Side-chain changes in an antibody Fv against a fish TNFR-Cys domain

A loop leucine, ringed by residues from both antibody chains, marked the centre of the modelled site on a TNFR-Cys domain-containing protein from Percomorphaceae. All structures and effects described here were computed, and none was measured.

Target, possibly one domain of the protein: MCFPVGYAAVFIVPVLSCRPNEYKTNDGQCCPMCNKGRVVRKDCTVYAGTQCRFCDLGTFMNQPNGLYNCFPCTSCDTGHGLFVKQNCTATTDTVCDVLNGYYCKDLTDSNGCSLTEKHSQCAAGQRIKEPGTSRSDTVCEDCQPGFFSKDGVSCTAWKVAVPHHIICNNTGIILYTVLL

Starting Fv: VH: DVQLQESGPSLVKPSQTLSLTCSVTGDSITRNHWSWIRKFPGNRLEYMGFVANKGSTNYNPSLKSRISITRDTSKNQYYLDLNSVTTEDTATYYCANFSLKYWGQGTLVTVSA VL: DIVLTQSPATLSVTPGNSVSLSCRASQSVEVNLHWYQQKSHESPRLLIKYVDDLLSGIPSRFSGSGSGTDFTLSINSVETEDFGMYFCQQNYLQTLTFGGGTKLEIK

The two are predicted to dock like this:
């Protein structure tokens, strides 16, 4: 008993993997990717390649892709010492950086910053050894003996008693001293 | 669904700051970007800018020195401040979502002495 | 800025007839072109996004075509509820501008 061999069935066979410049649709078909700055508007057909659209204002796409929506642009946290260094474009995300008085705790891939902290203030009895930068905190050091600092910025000498010394601690609090 | 409602004074004097509030219901303002648009007499529409889901802003360059868009996430509201207004700022002001699909009803603000 | 020029400024039509509204961009916006309707005392209503993608709930008599710099909104068999202002809007290259509008009115 033979079944007739009629028309060759045309099967749409799902492809296990697409070429590097292609994406897989929900139906299992491979379609050409959209370039960066664009996403898929309409999947390809047997008669037409992928239709791509440019990212909307406030979104970006930084790589070739088969996505249907661009990524939202990153917002810089204005309440925590960040500002917009470079605006988002259709192909590049926002770059945030740090305001004066802050340093970056988490650098991003694009040489920006995602988390800041306020520069430390040096304590009384200390001076600023290295001022804070956008990438590092303030480095403080204690005043040398015979010097004091009330504001934590610079050390000032105090008078030395003859033949006794008045020993001040590095906070500027005068202590009794007995020198023999 | 998402609803937007503008509120604020209908009359502002020249050189003052125009301040409007948009109240949003049906969505959290932290989940979307939110826009201000104005319509001048003579039917010209101008996109003013938006505040992003995490608080950053994008302003029309023609307004950048005068405009501020802010928000209060606890009230689910966002705000327009336009400084140093002139009679040329007389318009109907709309708040809208980022895709410009959902619009408020609009509020006419007249700038006159 | 990308300038969108809509023509004609006013278009008078008898209900039942078909019309086409033009939007021309000063430079290519590719397919980032959208259409709005605004009736008197109402907010703008998004009709079509990305040239030809009709929003849910918009009658099928509305359609769009074009790409690049020249775009058309077509209304097949205009109904009385279609009268009002029509605006095109682009959002290409991190910019967003509107056209000057076309008033569709009863002849």
């Amino acid at each position: 008993m033979c079944f007739p061999v009629g028309y060759a069935a045309v099967f749409i066979v799902p492809v296990l993997s697409c070429r590097p410049n292609e994406y897989k649709t929900n139906d299992g078909q491979c379609c050409p990717m959209c370039n960066k700055g664009r996403v898929v508007r309409k999947d390809c057909t047997v008669y037409a390649g992928t239709q791509c659209r440019f990212c909307d204002l406030g979104t970006f796409m930084n790589q070739p892709n088969g996505l249907y929506n661009c990524f939202p642009c990153t917002s810089c946290d204005t309440g925590h010492g960040l500002f917009v260094k470079q605006n988002c474009t259709a192909t590049t995300d926002t770059v945030c950086d740090v305001l004066n008085g802050y340093y970056c705790k988490d650098l991003t891939d694009s040489n920006g910053c995602s988390l800041t902290e306020k520069h430390s203030q040096c304590a009384a009895g200390q001076r600023i050894k290295e001022p804070g930068t956008s990438r590092s905190d303030t480095v403080c050091e204690d005043c040398q003996p015979g010097f004091f600092s009330k504001d934590g910025v610079s050390c000032t000498a105090w008078k030395v008693a003859v033949p006794h010394h008045i020993i001040c601690n590095n906070t500027g609090i005068i202590l009794y001293t007995v020198l023999l | 669904d998402v609803q937007l409602q503008e509120s604020g004074p209908s009359l502002v004097k020249p050189s003052q700051t125009l301040s409007l509030t948009c109240s949003v219901t049906g969505d959290s303002i932290t989940r979307n970007h939110w826009s201000w648009i104005r319509k001048f007499p003579g039917n010209r529409l101008e996109y003013m800018g938006f505040v992003a889901n995490k608080g950053s802003t994008n302003y029309n360059p023609s307004l950048k020195s005068r405009i501020s868009i802010t928000r209060d996430t606890s009230k689910n509201q966002y705000y327009l401040d336009l400084n140093s207004v002139t009679t040329e700022d007389t318009a109907t002001y709309y708040c809208a979502n980022f895709s410009l699909k959902y619009w408020g009803q609009g509020t006419l603000v007249t700038v006159s002495a | 800025d990308i300038v969108l020029t809509q023509s004609p400024a006013t278009l008078s039509v008898t209900p039942g007839n078909s019309v086409s509204l033009s939007c021309r961009a000063s430079q290519s916006v590719e397919v980032n072109l959208h259409w709005y309707q605004q009736k008197s005392h109402e907010s703008p209503r998004l009709l079509i996004k990305y040239v030809d993608d009709l929003l849910s709930g918009i009658p099928s008599r509305f359609s769009g075509s074009g790409s690049g710099t020249d775009f058309t909104l077509s209304i097949n068999s205009v109904e009385t509820e279609d009268f009002g202002m029509y605006f095109c809007q682009q959002n290409y290259l991190q910019t967003l501008t509107f056209g000057g509008g076309t008033k569709l009115e009863i002849k």

Residues were numbered sequentially along each chain. Target Leu57 lay against heavy-chain Tyr47, Phe50 and Phe98 and light-chain Gln94 and Leu96. Light-chain Glu30 formed a salt bridge with target Arg38, as did light-chain Asp52 with target Arg41 and Lys42. Each mutant was compared with the template, the best design up to that point.

Light-chain p.Asn32Phe + p.Asn91Ile replaced amides that hydrogen-bonded to the target's Phe54 backbone and Asp56, respectively. The pair was predicted to weaken binding. No reliable pose emerged; larger nonpolar groups may have fitted poorly against these polar atoms.

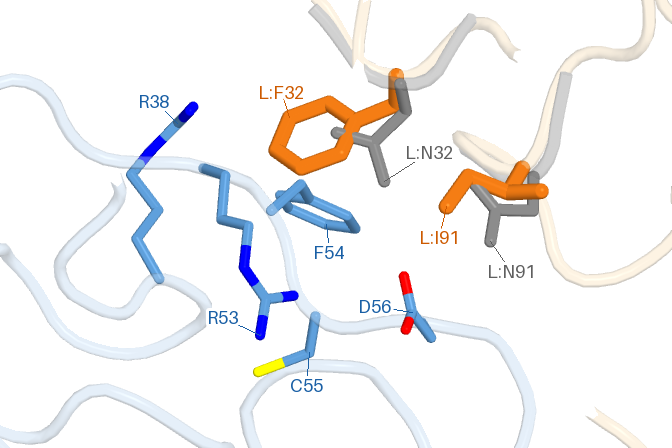
Light-chain p.Asn32Phe + p.Asn91Ile overlaid on the template pose near target Phe54 and Asp56, with old side chains gray, new ones orange and target residues blue. In every panel, a dashed line is a polar contact in that particular model; the description keeps to bonds found in a majority of the models.

Light-chain p.Tyr50Asp + p.Gln94Leu altered a tyrosine bonded to target Arg41, Arg53 and Asp56, and a glutamine bonded to the target backbone at Gly58 and Thr59. Binding was predicted to weaken, and the pose was uncertain. Aspartate may have been repelled by target Asp56, while leucine had no side-chain hydrogen bonds to offer.

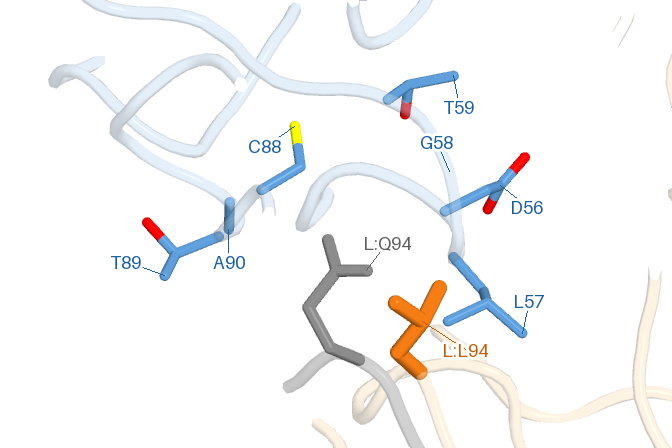
Light-chain p.Gln94Leu overlaid on the template pose near target Leu57, Gly58 and Thr59.

In light-chain p.Val31Gln + p.Gln94Tyr, the original valine rested against target Arg41 and Arg53, and the glutamine against target Leu57 and Thr89. These changes were predicted to impair binding. The mutant could not be placed confidently, though a rigid ring plausibly failed to reproduce the glutamine's backbone bonds.

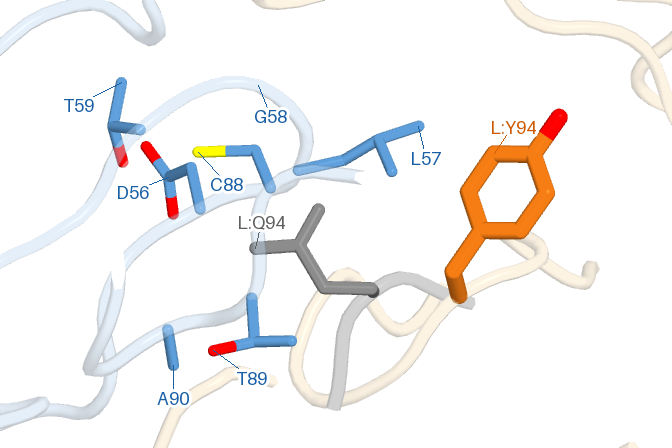
Light-chain p.Gln94Tyr overlaid on the template pose near target Leu57, Thr59 and Thr89.

Heavy-chain p.Lys54Val + light-chain p.Glu30Asp shortened a lysine touching target Ser75 and the glutamate paired with target Arg38. This mutant was predicted to bind more weakly and had no dependable pose. Aspartate preserved the charge but perhaps lacked the reach.

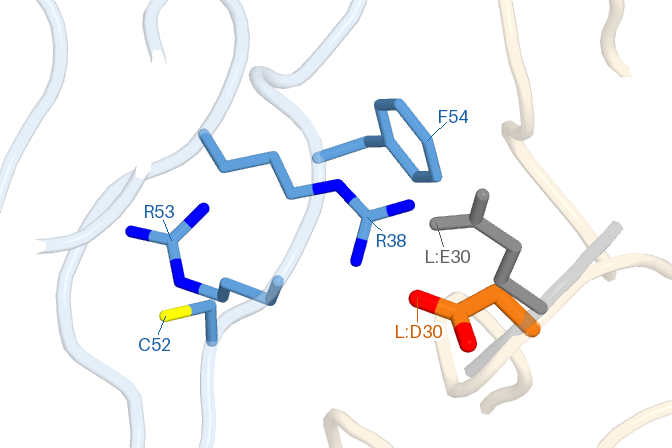
Light-chain p.Glu30Asp near target Arg38 and Phe54.

Heavy-chain p.Phe98Ser + light-chain p.Gln94Leu changed residues that both contacted target Leu57, the phenylalanine also meeting target Gly58. The combination was predicted to impair binding. Its pose was unresolved, but a small polar serine would probably have left the target leucine less covered.

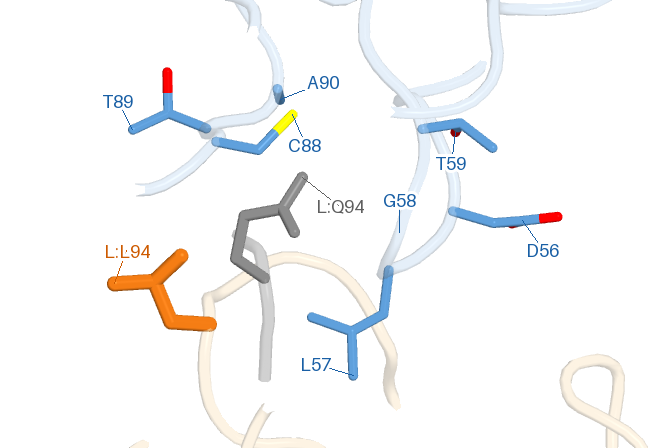
Light-chain p.Gln94Leu near target Leu57, Gly58 and Thr59.

Heavy-chain p.Lys54Leu + p.Ser56Leu replaced neighbours of target Ser75, to which the serine was hydrogen-bonded. The leucines were predicted to weaken binding. No trustworthy pose was obtained; this edge of the site may have needed a polar partner.

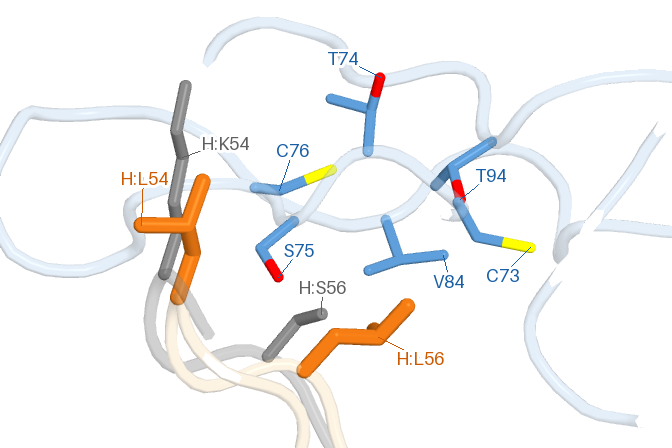
Heavy-chain p.Lys54Leu + p.Ser56Leu near target Ser75 and Cys76.

Light-chain p.Asn91Phe + p.Tyr92Gln removed the asparagine bonded to target Asp56 and a ring lying against target Phe54. Weaker binding was predicted, without a settled pose. Crowding at light-chain position 91 or lost aromatic contact could have been responsible.

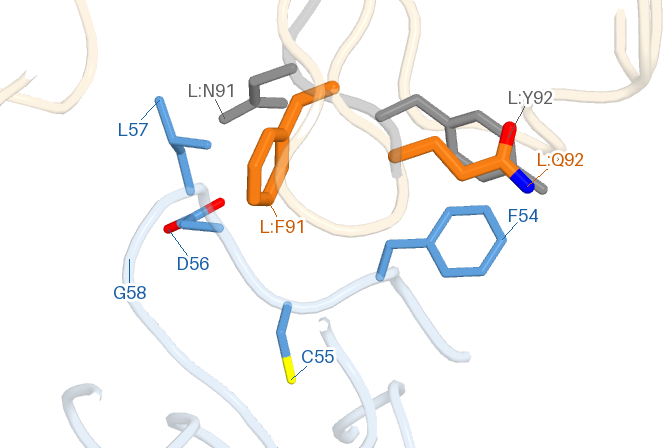
Light-chain p.Asn91Phe + p.Tyr92Gln near target Phe54 and Asp56.

Heavy-chain p.Ser56Asn + p.Phe98Leu altered the serine bonded to target Ser75 and the ring against target Leu57 and Gly58. The pair was predicted to strengthen binding and became the template. Asparagine kept the Ser75 bond, and leucine still met Leu57 but no longer Gly58. Light-chain Gln94 lost its bond to target Thr59 and now engaged the target backbone at Cys55 and Asp56. Both changes preserved the chemical character of their positions, although the contacts did not clearly explain the gain.

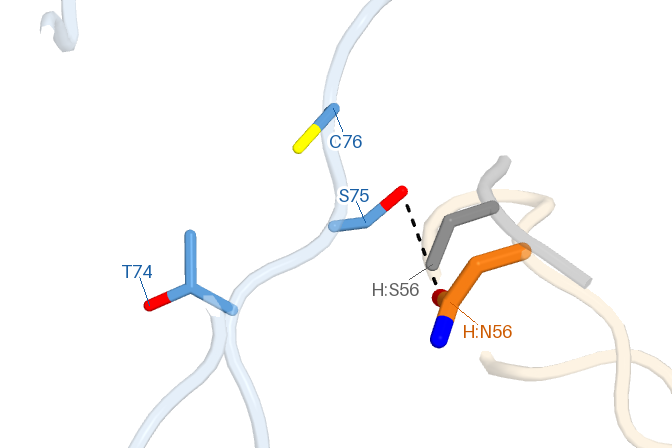
Heavy-chain p.Ser56Asn near target Thr74, Ser75 and Cys76.

Heavy-chain p.Leu98Val + light-chain p.Asn32Tyr changed the new partner of target Leu57 and the amide bonded to the target's Phe54 backbone. This was predicted to impair binding severely, and the pose was unreliable. Valine may have been too short, or tyrosine too bulky, as phenylalanine perhaps was at the same light-chain position.

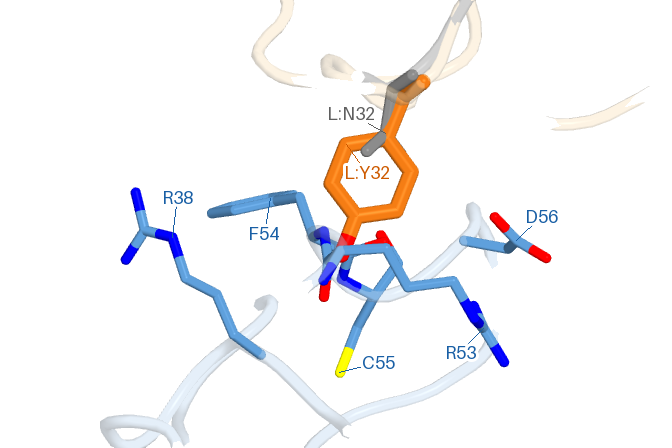
Light-chain p.Asn32Tyr overlaid on the template pose near target Arg53, Phe54 and Asp56.

Light-chain p.Tyr50Gln + p.Val51Ile replaced the tyrosine spanning target Arg53 and Asp56 and a valine that only grazed target Arg41. Binding was predicted to weaken greatly. With no credible pose, the cause was uncertain, but loss of the tyrosine's ring and hydroxyl seemed likelier than enlargement of the peripheral valine.

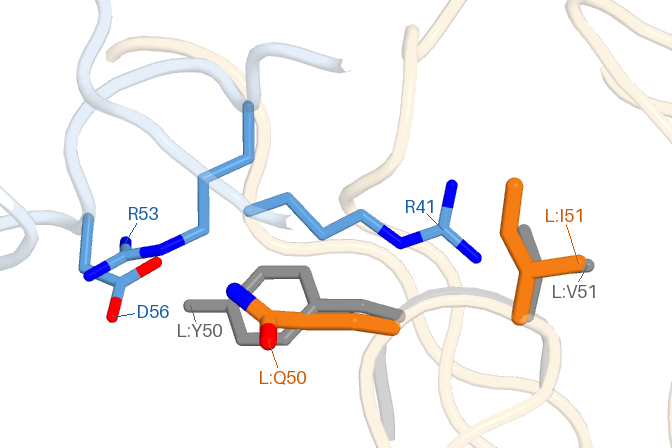
Light-chain p.Tyr50Gln + p.Val51Ile overlaid on the template pose near target Arg41, Arg53 and Asp56.

Light-chain p.Val31Leu + p.Gln94Ile enlarged the valine beside target Arg41 and Arg53 and removed the amide bonded to the target backbone at Cys55 and Asp56. The changes were predicted to impair binding sharply. No firm pose resulted, and isoleucine's inability to make those bonds was a possible cause.

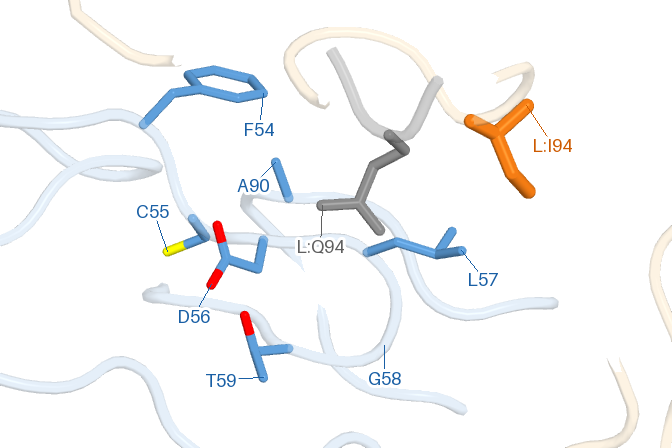
Light-chain p.Gln94Ile near target Cys55, Asp56 and Leu57.

Light-chain p.Asn32Gln + p.Gln94Gly lengthened the amide at target Phe54 and deleted the side chain contacting target Cys55, Asp56, Leu57 and Ala90. This mutant was predicted to weaken binding. The new glutamine retained both the backbone bond and the packing at Phe54, whereas glycine merely brushed Phe54 and Leu57. The loss therefore probably arose at light-chain position 94.

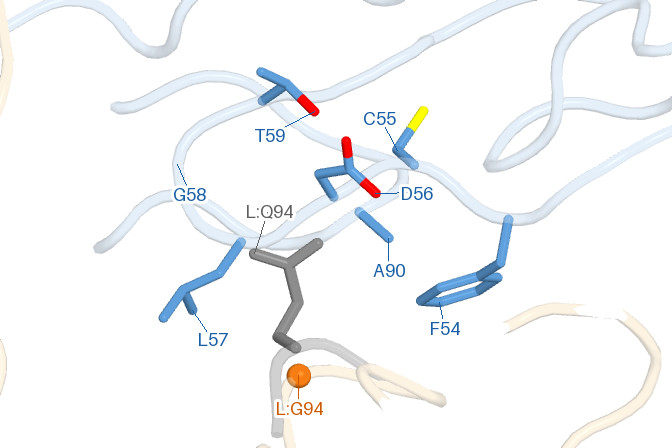
Light-chain p.Gln94Gly near target Phe54, Cys55, Asp56 and Leu57.

Light-chain p.Leu93Tyr + p.Gln94Arg replaced a leucine against target Phe54 and the same backbone-bonded glutamine. Much weaker binding was predicted, and the pose remained in doubt. Arginine could donate hydrogen bonds, but its length and charge may not have suited the space.

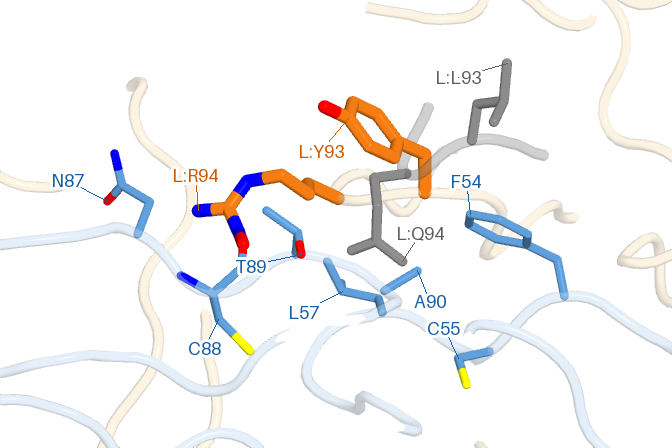
Light-chain p.Leu93Tyr + p.Gln94Arg near target Phe54, Leu57 and Thr89.

Heavy-chain p.His33Phe + light-chain p.Asn91Ala changed a histidine that scarcely reached target Gly58 and the asparagine bonded to target Asp56. Together they were predicted to improve binding, and both were kept. Phenylalanine packed against target Gly58 and Cys73, while alanine gave up the bond and made only faint contact. Heavy-chain Lys54 gained contact with target Asp77 and a backbone-to-backbone bond with target Thr78, and heavy-chain Asn56 now met target Cys76. Closer heavy-chain packing may have outweighed the lost bond, suggesting that bulk had been the problem with isoleucine and phenylalanine at light-chain position 91.

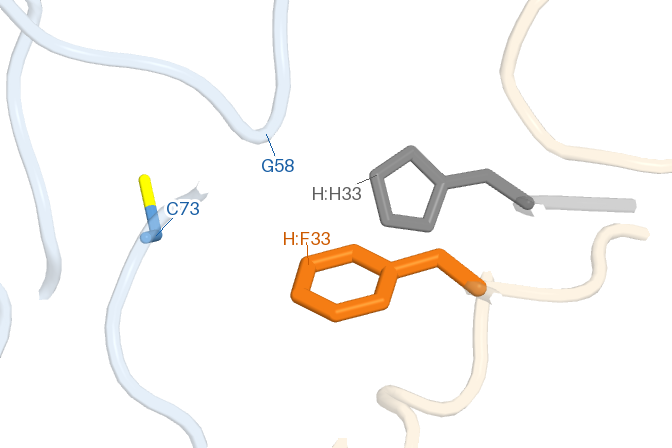
Heavy-chain p.His33Phe near target Gly58 and Cys73.

The best design overall carried heavy-chain p.His33Phe + p.Ser56Asn + p.Phe98Leu and light-chain p.Asn91Ala. It was predicted to bind far more strongly than the starting Fv, with moderate confidence in the modelled interface.

Its sequence: VH: DVQLQESGPSLVKPSQTLSLTCSVTGDSITRNFWSWIRKFPGNRLEYMGFVANKGNTNYNPSLKSRISITRDTSKNQYYLDLNSVTTEDTATYYCANLSLKYWGQGTLVTVSA VL: DIVLTQSPATLSVTPGNSVSLSCRASQSVEVNLHWYQQKSHESPRLLIKYVDDLLSGIPSRFSGSGSGTDFTLSINSVETEDFGMYFCQQAYLQTLTFGGGTKLEIK

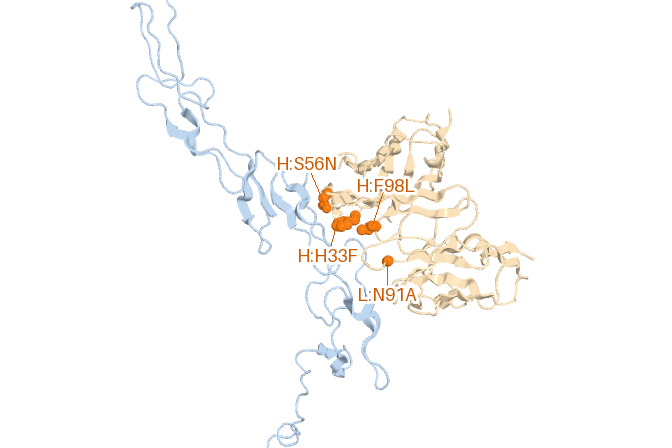
The final complex, with the target pale blue, the Fv pale orange and side chains differing from the start shown as orange spheres.

Because changes came in pairs, preferences at single positions remained inferences. The predictions favored hydrophobic cover for target Leu57, supplied by heavy-chain Tyr47, Phe50 and Leu98, with heavy-chain Phe33 over target Gly58 and Cys73 and a polar heavy-chain Asn56 at target Ser75. On the light chain, they favored Gln94 and an amide at position 32 for the target backbone from Phe54 to Asp56, Tyr50 across target Arg53 and Asp56, Tyr92 and Leu93 against target Phe54, and acidic Glu30 and Asp52 facing the target's basic residues. They disfavored every tested replacement of light-chain Gln94 or Tyr50, rings at light-chain position 32, bulk at light-chain position 91, aliphatic replacements for heavy-chain Lys54 and short side chains at heavy-chain position 98.